User: The target is a FeoA domain-containing protein from Lachnospiraceae: MESLMNAKSGEVCTIKWMVGNPAVMDWIRGYDIEEGSQIQVIQQYSGSVIIGHGGVRLALDKTTAERIKI

The starting antibody Fv, numbered sequentially along each chain, is: VH: QVQLVQSGAEVKKPGSSVKVSCKASGGTFSRYSIGWVRQAPGQGLEWVGSVNAFFGTANYARKFQGRVTITADKSSNIAYMELTSLRFEDTAVYYCARLDGPYTDGGRAFPVGVEAVWGQGTTVTVSS VL: QSALTQPPSASGSPGQSVTISCTGTYNDVGYLNLVSWYQQHAGKVPKLMIFEASNRPSGVPDRFSGSKSGNTASLTVSGLQAEDEADYYCSSIDLTLRRVVFGGGTKLTVL

The predicted pose of the binder on its target:
């Protein structure tokens, strides 16, 4: 089970679980991004990642992305 | 489509305060940043600050730190910008807009690629 | 002061193409594709023309295009028309300072 921070740009991932700051994870879930969701890694870089799902794009910092397992 | 509707024009004296409102209709801003951008006569666009109602946090341009307060009430879909200790150079049109982040110094996540929507602007005139 | 550098003016004749540059740093223009372009006619609110460096909102003519290379974003207006005469602003997010930044604006004149 890998961290989202280890995914490559362009990769499509299925979220296995999200265990991090509850407020931030609840904010993300409000975009219908949750365990079982397929997301695309739009851009990956050392301090953050941009993910896409259903036409929505979110920028996530390293701390948040590390707590999302794929 | 989301529309942003702002409160009416204000004429203020130096040293006073102004509070401008921005109401979202046709949608919500609870998961987005609402930014405030001003434009003095004949000048360019200048970011004042932004707020995200979900996290309850605001971020301000350095120039305005200490005399601007930006808030949001997600239950009513209204954001506010209050600017205190008004000066003549604060005379400008103040716009609210739904923009990409940022919304906090400690922000962990924010939406990107958001199609911006602008309010109609609120003219604030500071004169004696 | 603007954080992003634009030429103060640009011009072209009807039917020609004009490109307006927007230069920043890695942390505001180069890092992510977050550059937006706004058109503002005199006395009007800004209108979004391009977002994410190259995407057009619905209703924006395809003669408006955006691109980015390194730390420079570009807005190209092809097939110039008289109504394109306006001020144009680029905008992005400075990730180091965590704030929105604007260019100083470019006055486009159609000759």

Expert: All structures and binding outcomes here are computed predictions, with nothing measured experimentally.

User: Does the first trial, VH F55P + VL L32K, hurt binding?

Expert: Yes, predicted binding suffers greatly. In the parent, VH F55 in CDR-H2 rests on target V24 and W27, and VL L32 in CDR-L1 on target Q43 and I50. The variant has no reliable pose. Both edits remove hydrophobic contacts, so either could be responsible.

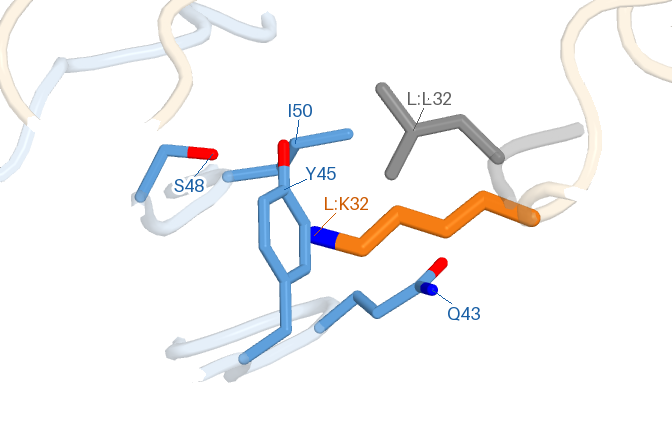
VL L32K is overlaid on the parent's pose near target Q43, Y45 and I50, with the old side chain gray, the new one orange and target residues blue. The close-ups each come from a single predicted structure, whose polar contacts are dashed; the text follows the consensus of the predictions, so the two can differ.

User: What's the effect of VH F55N?

Expert: Negative, and strongly so in the prediction, again without a dependable pose. A small polar amide probably cannot replace the ring lying against V24 and W27 on the target's helix.

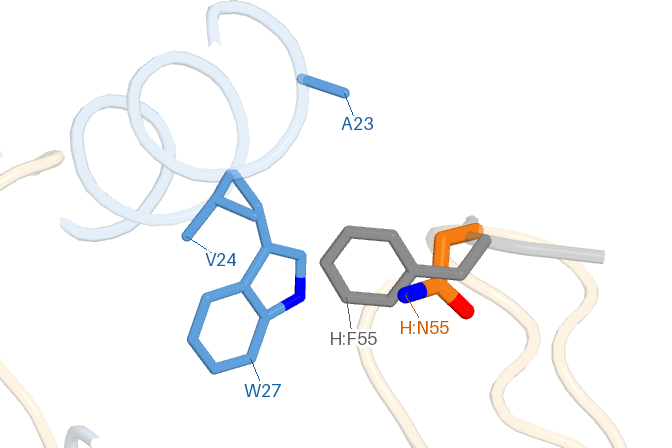
VH F55N is overlaid on the parent's pose beside target A23, V24 and W27.

User: Does VH Y103L render the binder less effective?

Expert: Yes, it is predicted to be far less effective, with no convincing pose. This CDR-H3 tyrosine has no steady target contact, so contacts don't explain the loss. It may support the loop's shape.

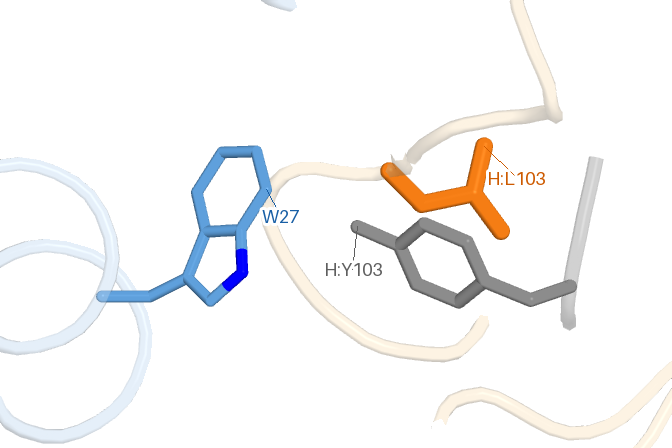
VH Y103L is overlaid on the parent's pose near target W27.

User: Is VH G107F likely to make the binder stickier?

Expert: No, predicted binding is about unchanged, and the edit is dropped. The CDR-H3 glycine only grazes target D61, while phenylalanine lies against target W27. VH A109 and P111 lose their packing on W27 and shift to target I28 and Y31 respectively, with A109 adding a backbone hydrogen bond to W27. It looks like an even trade.

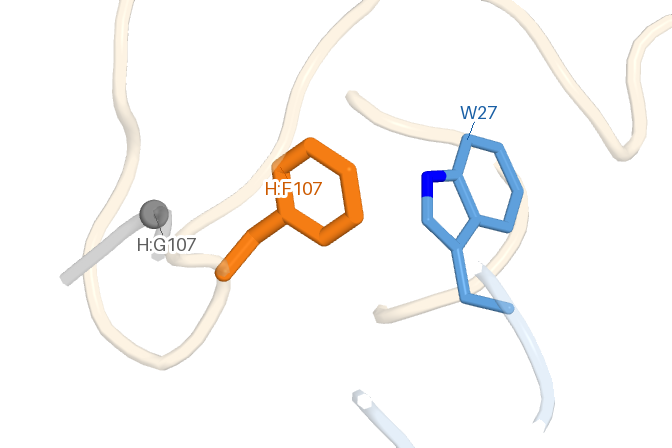
VH G107F is shown with target W27.

User: Which direction does affinity move with VH F110L?

Expert: Downward, in the prediction. In CDR-H3, F110 sits against target A59 and pairs with it backbone to backbone. Leucine gives no trustworthy pose, which suggests the ring helps seat the loop along that strand.

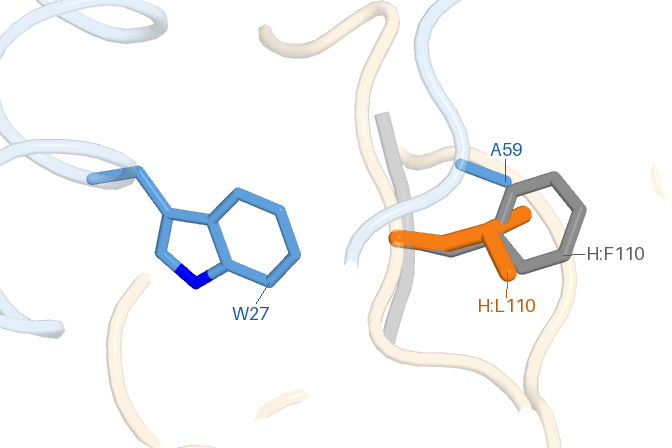
VH F110L is shown with target W27 and A59.

User: Explain what VH R108W + VL L32S does to binding.

Expert: It enhances predicted binding, and this becomes the parent. In CDR-H3, the arginine lies against target V24 and D61. Tryptophan keeps the backbone pairing with D61, adds another hydrogen bond to it, and covers target S48, A59, L60 and D61. A broad ring plausibly suits this strand surface.

VL S32 leaves target Q43 and I50 for Y45, where VL N33 also takes over from VL Y31. VL E52 loses its packing on target R57. Neither edit is tested alone, so the credit is shared.

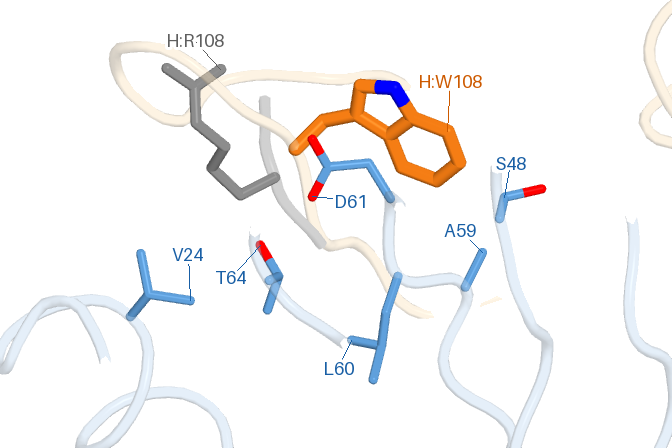
VH R108W is shown with target V24, S48, A59, L60 and D61.

User: Does VH A109T + VH P111I hurt binding?

Expert: Yes, predicted binding suffers badly. Both CDR-H3 residues originally touch target W27. Threonine keeps that contact and adds target L60, while isoleucine moves to target Y31, V56 and L58. VL contacts shift too, with N33 leaving target Y45. Despite the added packing, branched side chains or the loss of proline's rigidity may strain the loop.

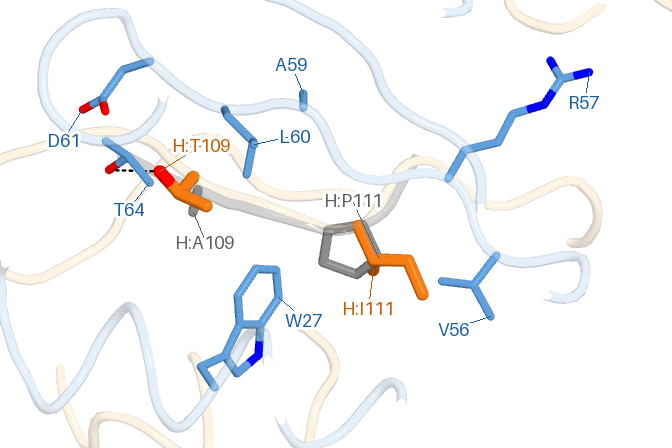
VH A109T + VH P111I is shown with target W27, V56, A59 and L60.

User: What's the effect of VH R31D + VH W108Y?

Expert: Strongly negative, as modelled, with no reliable pose. VH R31 in CDR-H1 hydrogen-bonds to target W27 and Y31 and lies against target G30 and Y31. Aspartate is shorter and cannot donate the side-chain bond to W27's backbone. Tyrosine also shrinks the ring over target A59 to D61, so the blame can't be divided.

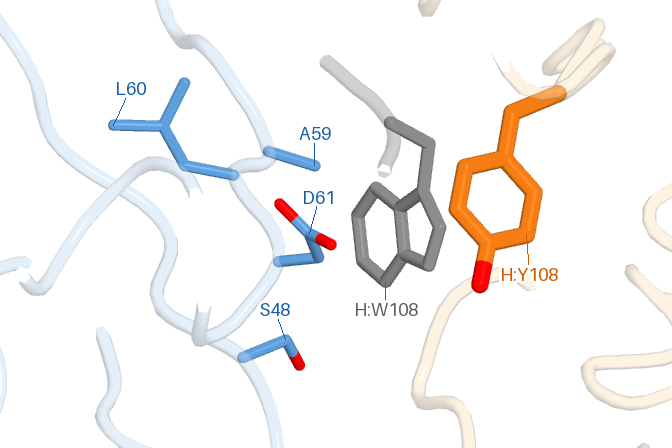
VH W108Y is overlaid on the parent's pose beside target S48, A59, L60 and D61.

User: Does VH A109L + VL S32E render the binder less effective?

Expert: Yes, the prediction is less effective binding. Leucine touches target W27 as alanine does, gaining no new partner. Glutamate trades serine's contact with target Y45 for a hydrogen bond to target S48. Either crowding in CDR-H3 or the new charge could be costly.

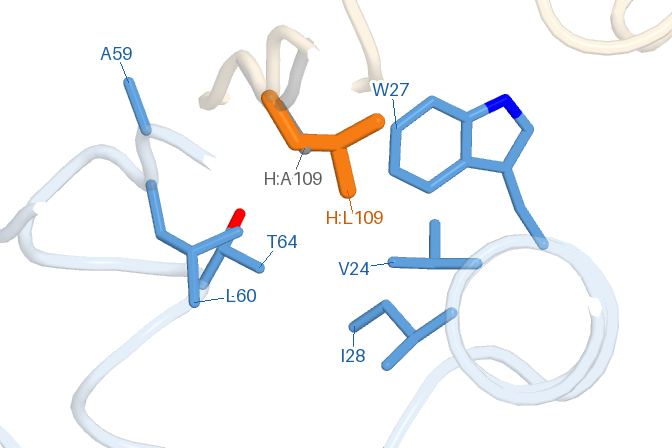
VH A109L is shown with target V24, W27, I28 and L60.

User: Is VH W108Y + VL Y31G likely to make it stickier?

Expert: No, it is predicted to be less sticky. VH Y108 keeps the hydrogen bonds to target D61 and most of the packing, but misses target S48. In CDR-L1, VL Y31 only brushes target Y45, and glycine brushes Y45 and S46. This trial alone can't separate the edits.

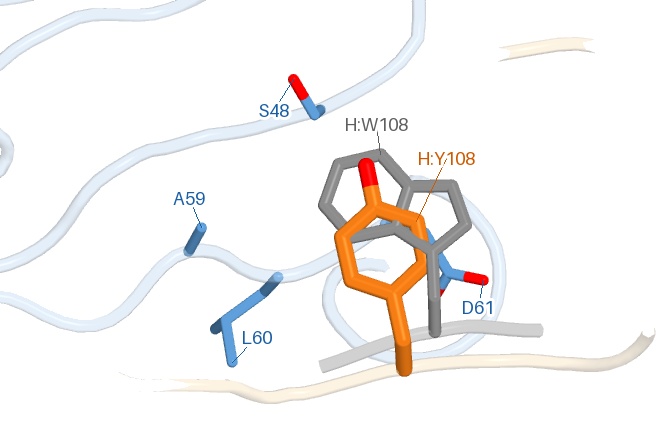
VH W108Y is shown with target S48, A59, L60 and D61.

User: Which direction does affinity move with VH R31V?

Expert: Predicted affinity moves sharply downward. Valine keeps the packing and backbone hydrogen bond with target Y31, but loses the bonds to target W27 and the contact with target G30. This end of the helix seems to need a long hydrogen-bond donor.

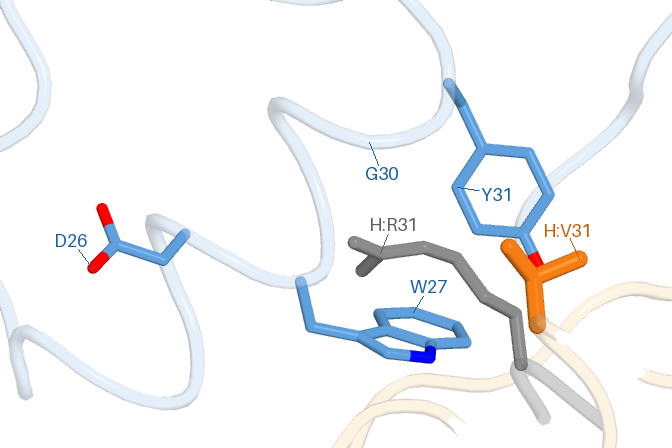
VH R31V is shown with target D26, W27, G30 and Y31.

User: Explain what VH R31K does.

Expert: It leaves predicted binding about unchanged, and the parent keeps arginine. Lysine retains the backbone hydrogen bonds to target W27 and Y31, and its side chain bonds to the backbone of target G30 instead of W27. Either long, positive residue apparently suits the carbonyls there.

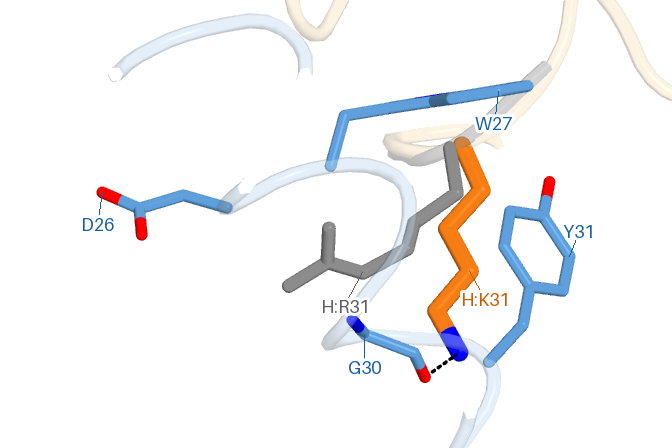
VH R31K is shown with target D26, W27, G30 and Y31.

User: Does VL N55H hurt binding?

Expert: No, it's predicted to be essentially neutral, and it isn't kept. Both residues only skim target R57 from CDR-L2, so little seems to be at stake.

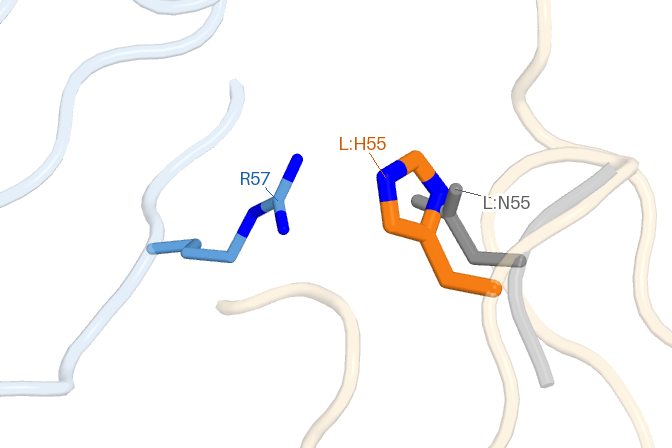
VL N55H is shown with target R57.

User: What's the effect of VL Y31G by itself?

Expert: Strongly positive in the prediction, making this the parent. Tyrosine's faint contact with target Y45 becomes a faint one with Y45 and S46. Elsewhere, VH G107 gains a backbone hydrogen bond to target D61, while VH W108 leaves target S48 and VL S32 leaves Y45. Removing the ring may let the loops settle better. This also points to VH W108Y as the liability in their earlier pairing.

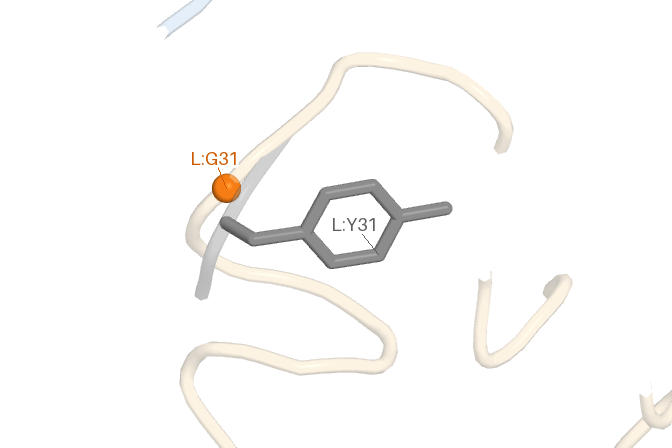
VL Y31G is shown with no target residue close enough to draw.

User: Does VL G31W render the binder less effective?

Expert: Yes, far less effective, as computed. Tryptophan presses on target Y45 and I50, where glycine hardly reaches the target. But the backbone hydrogen bonds from VH G107 to target D61 and from VH A109 to target W27 disappear, as does VH P111's contact with target L58. Bulk here appears to unseat CDR-H3.

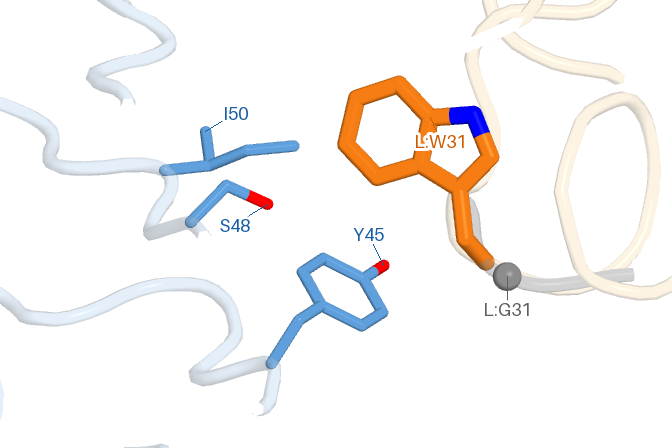
VL G31W is shown near target Y45, S48 and I50, with the parent overlaid on the new pose.

User: Is VL F51V likely to make it stickier?

Expert: Yes, it is predicted to be stickier, and it becomes the parent. This framework phenylalanine only grazes target R57, and valine has no steady target contact, so the contacts don't explain the gain.

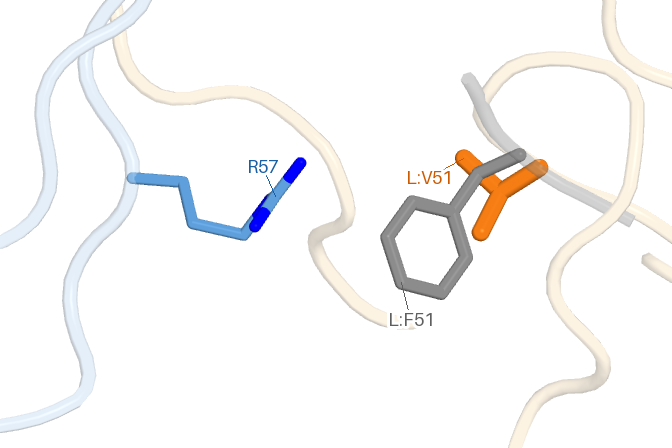
VL F51V is shown with target R57.

User: Which direction does affinity move with VH F54Y + VH F110M?

Expert: Steeply downward, in the prediction. Tyrosine in CDR-H2 still meets target W27, and methionine keeps the packing and backbone bond with target A59. VH F55 loses target V24, while VH W108 regains target S48. These small shifts don't explain so large a drop or single out either edit.

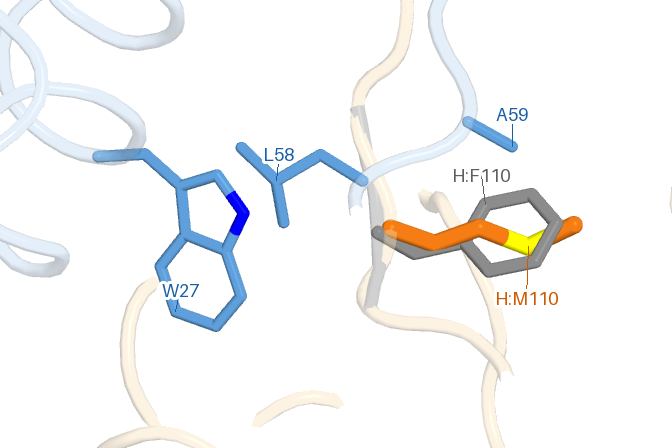
VH F110M is shown with target W27, L58 and A59.

User: Which design is best overall?

Expert: The one carrying VH R108W + VL Y31G + VL L32S + VL F51V, which has a confidently modelled interface and is predicted to bind far better than the start: VH: QVQLVQSGAEVKKPGSSVKVSCKASGGTFSRYSIGWVRQAPGQGLEWVGSVNAFFGTANYARKFQGRVTITADKSSNIAYMELTSLRFEDTAVYYCARLDGPYTDGGWAFPVGVEAVWGQGTTVTVSS VL: QSALTQPPSASGSPGQSVTISCTGTYNDVGGSNLVSWYQQHAGKVPKLMIVEASNRPSGVPDRFSGSKSGNTASLTVSGLQAEDEADYYCSSIDLTLRRVVFGGGTKLTVL

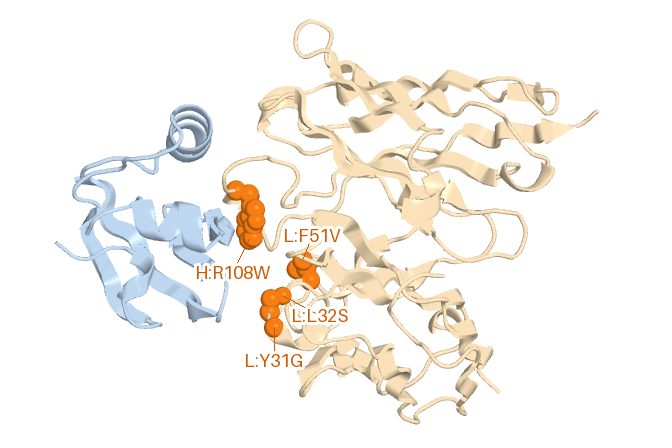
The final complex shows the target pale blue, the binder pale orange and the side chains changed from the start as orange spheres.

User: What does this target want from a binder?

Expert: The predictions favor aromatic cover for the target helix around V24 and W27, supplied by VH F54 and F55, and a long, positive donor at VH 31 for the helix end. They also favor CDR-H3 pairing its backbone with target R57, A59 and D61 through VH V112, F110 and W108, with tryptophan preferred to tyrosine at 108. At the edge, VL Y26 and N33 hydrogen-bond to target S46 and Y45, and VL E52 forms a salt bridge with target R57. Glycine at VL 31 and valine at VL 51 do better than rings.

They disfavor bulk at VL 31, short side chains at VH 31, and losing the rings at VH 55, 103 or 110. Changes to VH F54, A109 and P111 also fare poorly, though only tested in pairs. Extra contacts seem of little use if they disturb the seating of CDR-H3.